# A minibinder for glutathione peroxidase

The target is glutathione peroxidase from Cafeteria roenbergensis.

Target sequence: MAAAAEAAPAPAAEAPAAAGSPSAASAAPLKPGAKTDSPTSVYDFVATELGTGKLVDLAEYRGRVLLIVNTASKCGFTWQYGPLEELYQKYKDRGFTIIGFPCNQFGKQEPGDDRTIKEFISDTFGVTFPMMSKVAVNGAEQDPLFAFLQREQPGMLGGLFGSGFSWNFVKVLVDREGKPAARFSSLQEPMGMSSAVEKLL

Starting binder sequence: SFSPEETLEMKAYELAEFLIKYLEEGDDEKIREAIRKTYAKMGDQKEKFARHLYRAARGQPKYRDRIFEFLDQ

Backbone model:
Amino acid sequence: MAAAAEAAPAPAAEAPAAAGSPSAASAAPLKPGAKTDSPTSVYDFVATELGTGKLVDLAEYRGRVLLIVNTASKCGFTWQYGPLEELYQKYKDRGFTIIGFPCNQFGKQEPGDDRTIKEFISDTFGVTFPMMSKVAVNGAEQDPLFAFLQREQPGMLGGLFGSGFSWNFVKVLVDREGKPAARFSSLQEPMGMSSAVEKLL
Amino acid sequence: SFSPEETLEMKAYELAEFLIKYLEEGDDEKIREAIRKTYAKMGDQKEKFARHLYRAARGQPKYRDRIFEFLDQ
């Protein structure tokens, strides 16, 4: 049983002998948003972790099936955090991750700051999947990741009503290559999505 | 890929979501237009689609009842 992540054995044969030095990392610092003007996968984006402000390069999720969800703490659908956690626990060891993005654009149902949101989600629902800082999903301040998701997945009705998200708890399923594969209505219950997740695992 | 039945169900959930939004906005014309445009794509699947739509709105019975009033005429 190989339990350990093997990221530790760096290819030391060529590595500079720079203990604690930033000399091996000459790449530009990460910043939130799109890494390129022409994104082709979710790996072209950087998000901000809820509560810590830590930058999260979504390329870290390469090879995993992802479910990206806009969320709210004061919504009639907030109970979906429970089943979302259940879905995550069911598949996390088979290469599945859920990433939640709080959003205040639908009925102002996510008004709190990051700390308030993080405490609520953890205390009330025991959420263990990654959560990011609050974003806008539509409009002039639309987060670049969500612009990309809406472009690639305008909806099952082919964008008949526009590509924007219409409510809290819209879900976008992303395949192991970082390509948005499907978009699910706010009304679809997370545990009813098991078949869709398995098709991509 | 999704089966034809899964696809039909997903379309019904999407329509329900937009119809509830339009009901909140009080926009009867958008409701009628959305129903008309969506049902035009259903062919011989209209009855099955209506069953999926009913199920999709089951947690919102007030809106479901209003949606089905529009579907009846």
């Amino acid at each position: 049983m190989a339990a350990a992540a093997e990221a530790a054995p760096a290819p030391a044969a060529e590595a500079p002998a720079a203990a604690g030095s930033p000399s091996a990392a000459s790449a530009a610092p990460l910043k939130p948003g799109a890494k390129t003007d022409s994104p082709t996968s979710v790996y072209d984006f950087v998000a901000t972790e809820l509560g810590t402000g830590k930058l999260v390069d979504l390329a870290e999720y390469r090879g995993r099936v992802l479910l990206i969800v806009n969320t709210a703490s004061k919504c009639g659908f907030t109970w979906q955090y429970g089943p979302l956690e259940e879905l995550y626990q069911k598949y996390k060891d088979r290469g599945f991750t859920i990433i939640g993005f709080p959003c205040n654009q639908f009925g102002k149902q996510e008004p709190g700051d990051d700390r308030t949101i993080k405490e609520f989600i953890s205390d009330t629902f025991g959420v263990t999947f990654p959560m990011m800082s609050k974003v806008a999903v539509n409009g002039a301040e639309q987060d670049p990741l969500f612009a990309f998701l809406q472009r690639e997945q305008p909806g099952m009705l082919g964008g008949l009503f526009g590509s924007g998200f219409s409510w809290n708890f819209v879900k976008v399923l992303v395949d192991r290559e970082g390509k948005p594969a499907a978009r699910f209505s706010s009304l679809q219950e997370p545990m009813g999505m098991s078949s869709a997740v398995e098709k991509l695992l | 890929s999704f089966s034809p039945e899964e696809t039909l169900e997903m379309k019904a959930y999407e329509l329900a979501e937009f119809l509830i939004k339009y009901l909140e906005e009080g926009d009867d014309e958008k409701i009628r237009e959305a129903i008309r445009k969506t049902y035009a794509k259903m062919g011989d699947q209209k009855e099955k689609f209506a069953r999926h739509l009913y199920r999709a709105a089951r947690g919102q019975p007030k809106y479901r009842d209003r949606i089905f009033e529009f579907l009846d005429q």

Every structure and outcome here is a computed prediction, plausible but unverified by measurement.

## Helix 1 and the target's M156 loop

Q: Binder E14, in helix 1, lies against target G155, M156 and L157 and hydrogen-bonds to the backbone of M156 and L157. What would you expect E14→K to do to binding?

A: Probably weaken it greatly. The design has no reliable predicted pose. Glutamate can accept hydrogen bonds from backbone NH groups and lysine cannot, which likely explains the loss.

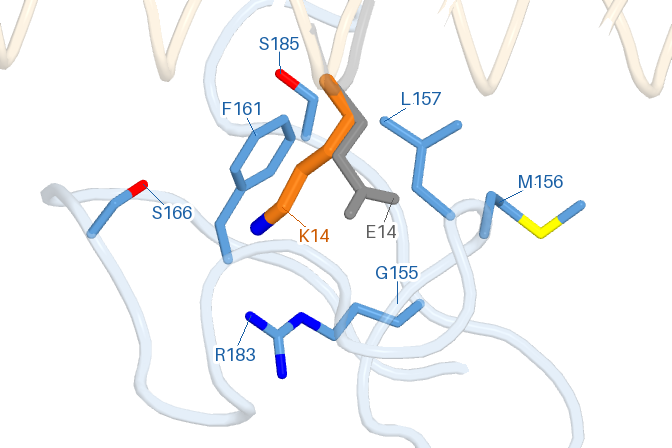
E14→K overlaid on the earlier pose near target G155, M156 and L157, with the old side chain gray, the new one orange and target residues blue. These views use one predicted model apiece and draw its polar contacts as dashes; only those that persist from model to model count as bonds in the text.

Q: Binder T7, also in helix 1, touches target M156. Is T7→I an upgrade or a downgrade?

A: A large predicted downgrade. The binder can no longer be placed with confidence, so there are no contacts to explain why. Threonine's smaller size or its hydroxyl may matter.

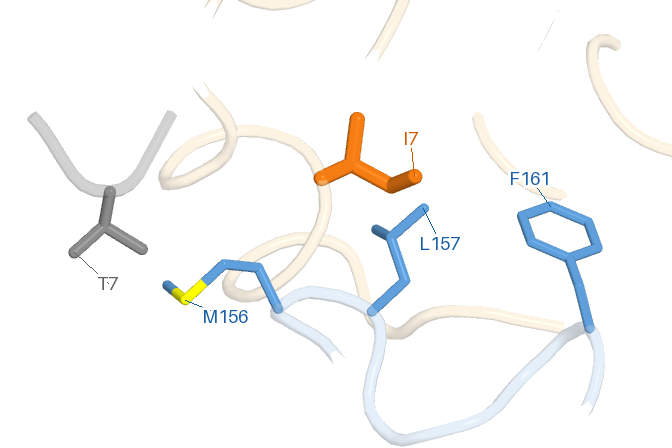
T7→I overlaid on the earlier pose, with target M156, L157 and F161.

## Helices 2 and 3

Q: Binder A57, in helix 3, has no steady contact with the target. True or false: the A57→V design and the incumbent, still the starting sequence, bind about equally?

A: False; it is predicted to bind far better and becomes the incumbent. Valine makes no steady contact either. Elsewhere, binder E17 gains a hydrogen bond to target S186 and binder I20 meets target W167, while binder R58 loses its salt bridge to target E189. The larger side chain may act indirectly, adjusting how the binder's helices sit together.

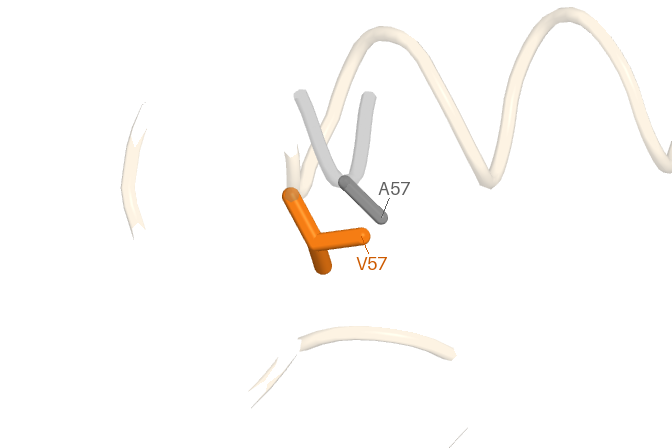
A57→V, with no target residue near enough to draw.

Q: Binder T38, in helix 2, only grazes target L157, L160 and F161. Should T38→Y be a priority when choosing binders to make?

A: No; predicted binding falls. Tyrosine settles against target L157 and L160, and binder L15 reaches L157, but binder K41 loses its contact with L160. The ring may disturb packing that already suits this hydrophobic patch.

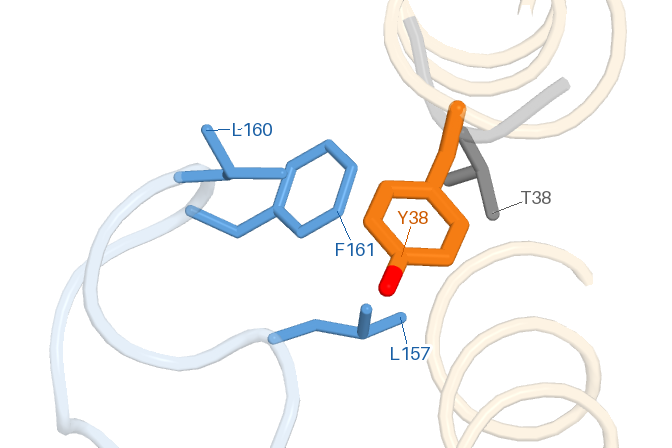
T38→Y beside target L157, L160 and F161.

## The target loops around L157, S166 and L187

Q: In the incumbent, binder E14 still touches target G155 through L157 and hydrogen-bonds to that loop's backbone. Is binding lost with E14→V?

A: Yes, modelled binding declines sharply. Valine touches only target L157, and the backbone of binder S1 loses its hydrogen bond to target K199. A short hydrophobic side chain apparently cannot replace glutamate's polar hold on the loop.

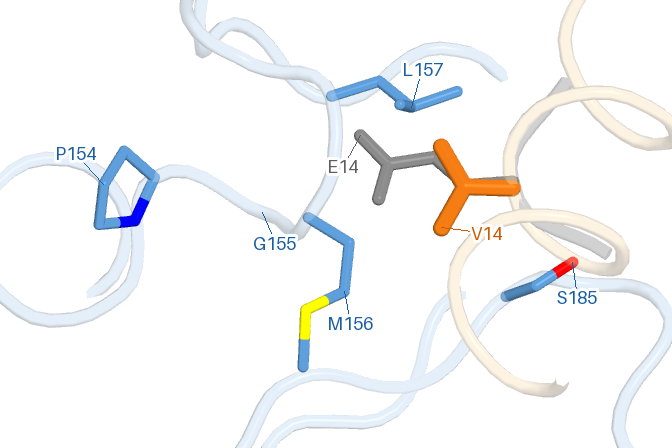
E14→V beside target G155, M156 and L157.

Q: Binder Q60, in a loop, rests on target F77. In which direction, if any, does Q60→F move binding?

A: Downward: predicted binding deteriorates. Phenylalanine contacts target L187 instead. Binder T38 gains contact with target L157, but binder I20 and E24 both leave target W167, suggesting that the ring shifts the binder at a net cost.

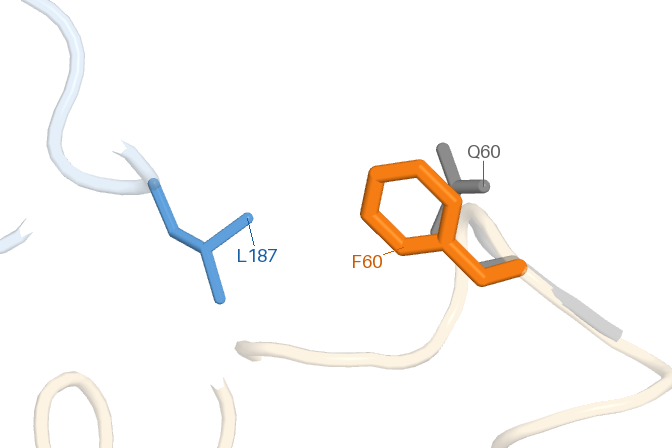
Q60→F beside target L187, with the old binder overlaid on the new pose.

Q: Binder A16, within helix 1, sits against target L187. What, if anything, would you expect from A16→P?

A: Probably much weaker binding, and no trustworthy pose emerges. Proline lacks the backbone NH that a helix needs, so it likely distorts the helix carrying most of the interface.

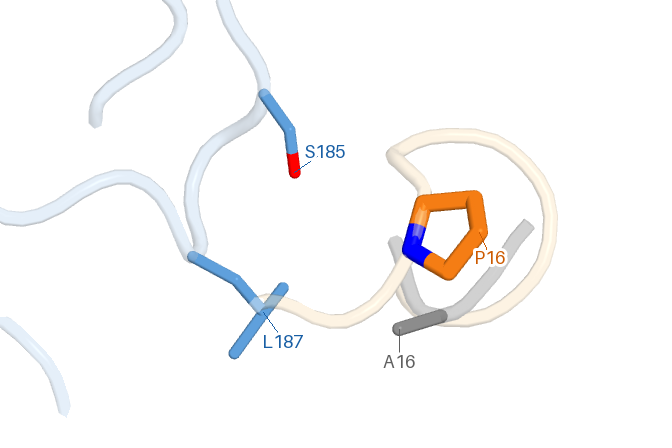
A16→P overlaid on the earlier pose, with target S185 and L187.

Q: Binder E17, in helix 1, hydrogen-bonds to target S166, S185 and S186, including the backbone of S186. Is E17→S an upgrade or a downgrade?

A: A predicted downgrade. Serine keeps only the bond to target S166, and binder I20 loses target W167. It seems too short to bridge these loops as glutamate does.

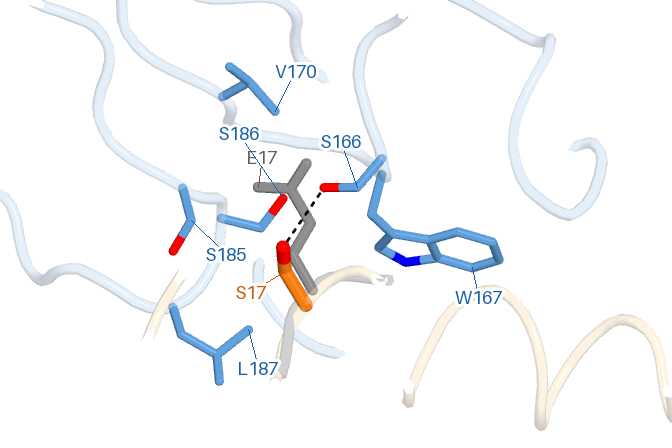
E17→S among target S166, W167, S185 and S186.

## Helix 1 near target Q188 and M156

Q: Binder E9, in helix 1, makes no lasting target contact. True or false: the E9→R design and the incumbent bind about equally?

A: False; it is computed to bind better, and R9 joins V57 in the incumbent. Arginine hydrogen-bonds to target Q188. Its reach and donor groups may be responsible, though the change in charge could also contribute.

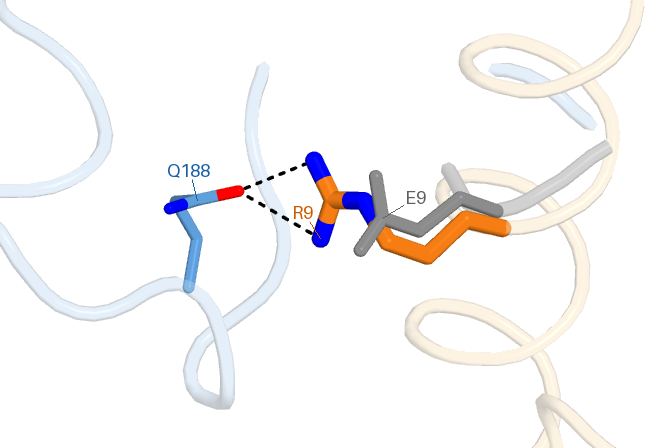
E9→R beside target Q188.

Q: Binder Y13, in helix 1, leans on target L187 and Q188, and its backbone hydrogen-bonds to target S185. Does Y13→N deserve priority?

A: Not particularly; predicted binding is about the same, and the incumbent stays. Asparagine keeps the backbone bond and the L187 contact, while binder E17 trades its hydrogen bond to target S185 for simple contact. The ring seems dispensable, perhaps because a backbone bond does not require it.

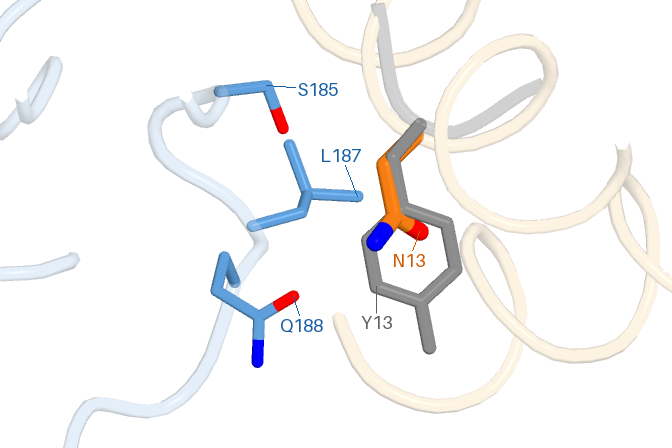
Y13→N beside target S185, L187 and Q188.

Q: With R9 and V57 in place, binder E14 has the same contacts with target G155, M156 and L157. Is binding lost with E14→K in this setting?

A: Yes, computed binding drops steeply, again without a dependable pose. The replacements carried forward apparently cannot offset the missing carboxylate.

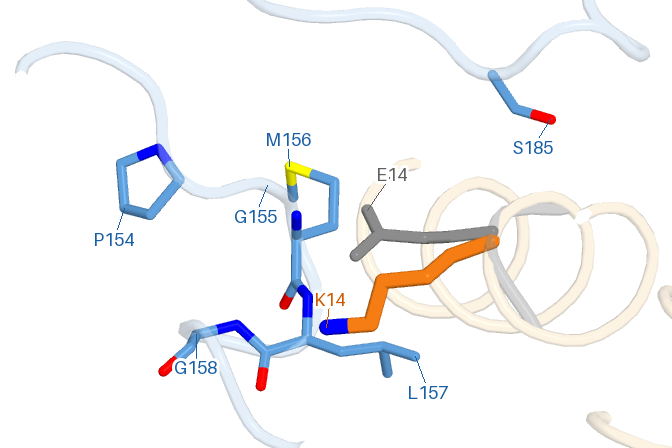
E14→K overlaid on the incumbent's pose, with target P154 through G158 and S185.

Q: Binder M10, in helix 1, nestles against target M156 and F184. Which way, if any, does M10→N move binding?

A: Far downward, in the prediction. Asparagine keeps target M156 but loses F184, and it hydrogen-bonds to target Q188 while binder R9 stops doing so. Binder F2 gains contact with M156. A short polar side chain likely covers this hydrophobic surface poorly.

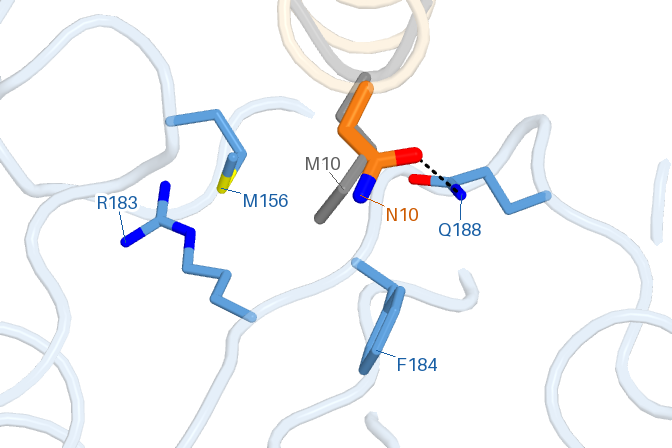
M10→N beside target M156, F184 and Q188.

## Helix 3 and target L187

Q: Binder A56, in helix 3, just brushes target L187. What would you expect A56→W to do?

A: Probably weaken binding a great deal. Tryptophan reaches target F77 and L187, but binder Q60 loses F77, and binder Y13 and E17 lose their hydrogen bonds to target S185. Its bulk may push neighbouring residues out of position.

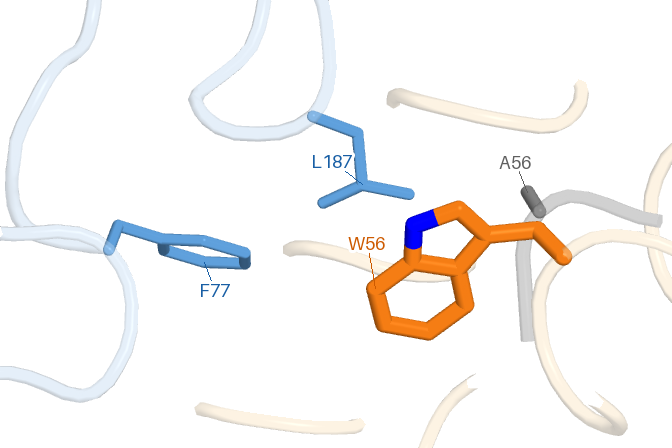
A56→W beside target F77 and L187.

Q: Starting from that same light contact with target L187, is binder A56→H an upgrade or a downgrade?

A: A large downgrade, as modelled. Histidine still only skims L187, and binder Y13 and E17 gain contact with target S185, so the contacts do not explain the loss. Taken with tryptophan, the result suggests that this position prefers a small residue.

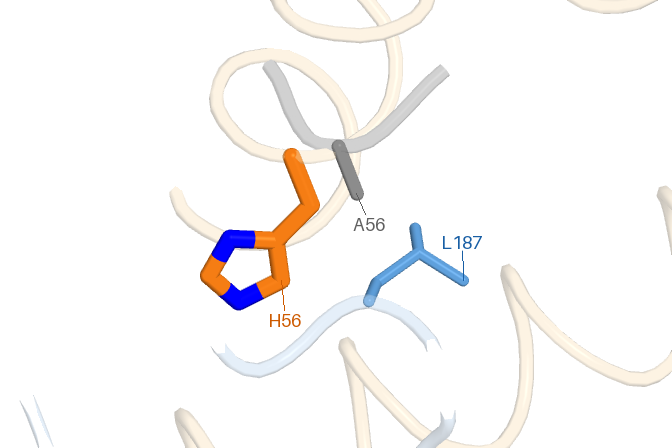
A56→H beside target L187.

## Helices 1 and 2 around target G155 to F161

Q: Binder F18, in helix 1, lies on target F161 and S166. True or false: the F18→I design and the incumbent bind about equally?

A: False; it is predicted to bind better, and I18 is carried forward. Isoleucine keeps target F161 and gives up S166. Binder K37 gains a hydrogen bond to the backbone of target L160, while binder S1 loses its bond to target K199. A smaller hydrophobic residue may let helix 2 settle more favorably.

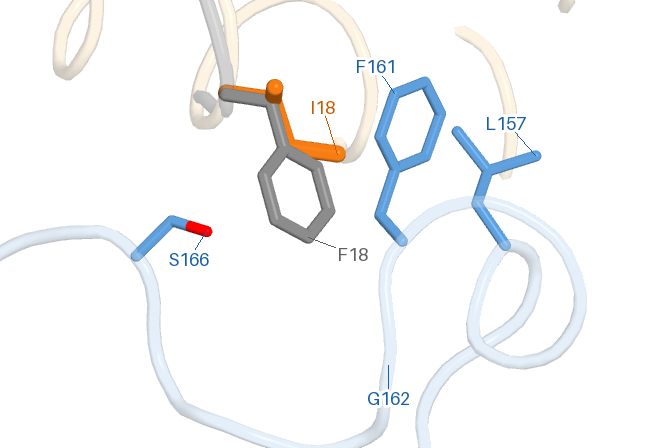
F18→I beside target L157, F161 and S166.

Q: Binder E14 remains against target G155, M156 and L157, hydrogen-bonded to the loop's backbone. Should E14→W be prioritized?

A: No; expected binding falls a long way. Tryptophan touches target G155, L157, R183 and F184 but makes none of glutamate's hydrogen bonds. Binder E17 also loses bonds to target S166 and S185, and binder K37 to target L160. As with lysine and valine, the likely problem is the missing acceptor.

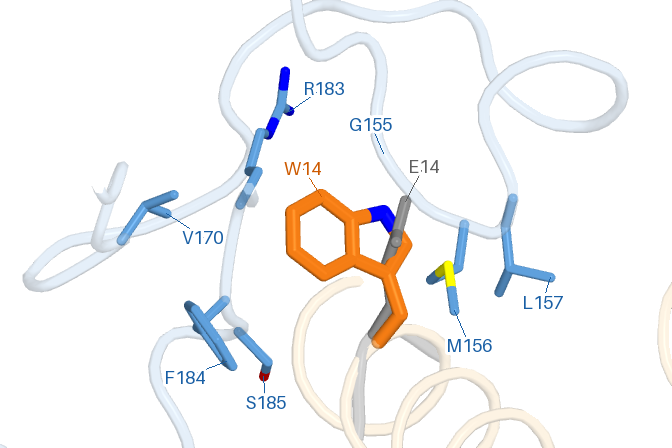
E14→W among target G155, M156, L157, R183 and F184.

Q: Binder A40, in helix 2, has no persistent target contact. Is binding lost with A40→K?

A: No, it is predicted to be preserved, and the incumbent stays. Lysine also makes no steady contact, although binder L15 now touches target F161. The position probably tolerates the change because it lies outside the interface.

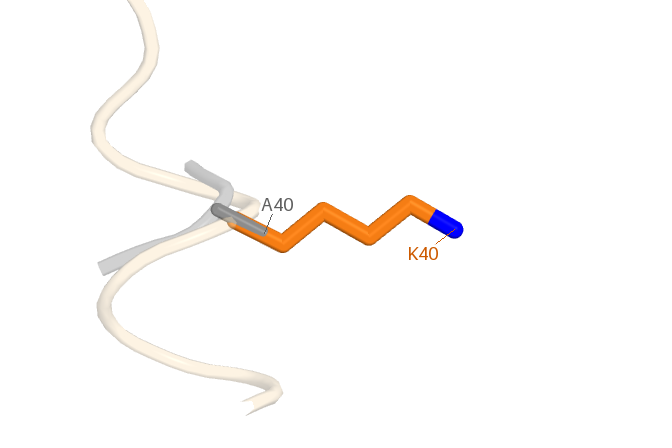
A40→K, with no target residue near enough to draw.

## The whole interface

The best design overall carries E9→R, F18→I and A57→V, and is predicted to bind far better than the start.

Its sequence: SFSPEETLRMKAYELAEILIKYLEEGDDEKIREAIRKTYAKMGDQKEKFARHLYRAVRGQPKYRDRIFEFLDQ

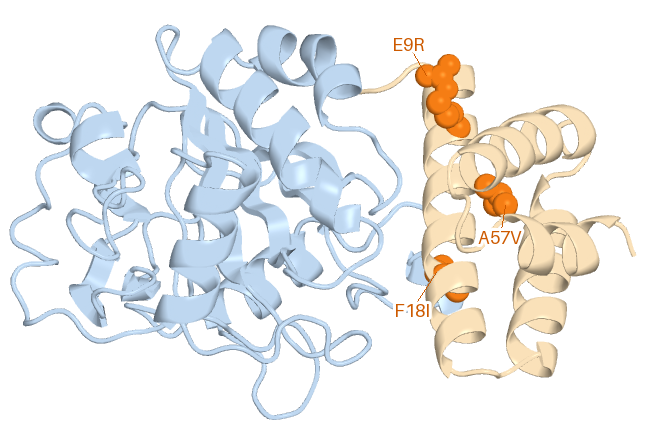
The final complex, with the target pale blue, the binder pale orange, and binder R9, I18 and V57 as orange spheres.

The predictions favor a binder whose intact helix 1 offers hydrogen-bond acceptors to the target's loops. Binder E14 holds the backbone of target M156 and L157, and binder E17 spans target S166, S185 and S186. Around them, hydrophobic side chains of moderate size suit the surface: binder M10 on target M156 and F184, and binder I18 on target F161.

They also favor threonine at binder position 7, valine at 57, apparently as indirect support, and arginine at 9, although its bond to target Q188 does not appear in the final complex. Binder position 13 tolerates asparagine, and 40 tolerates lysine.

In the binder, the predictions argue against giving up the glutamate at 14 or 17, putting proline at 16, or placing a short polar residue at 10. They also disfavor aromatic rings at 38, 56 and 60, where new contacts tend to come at the expense of existing ones.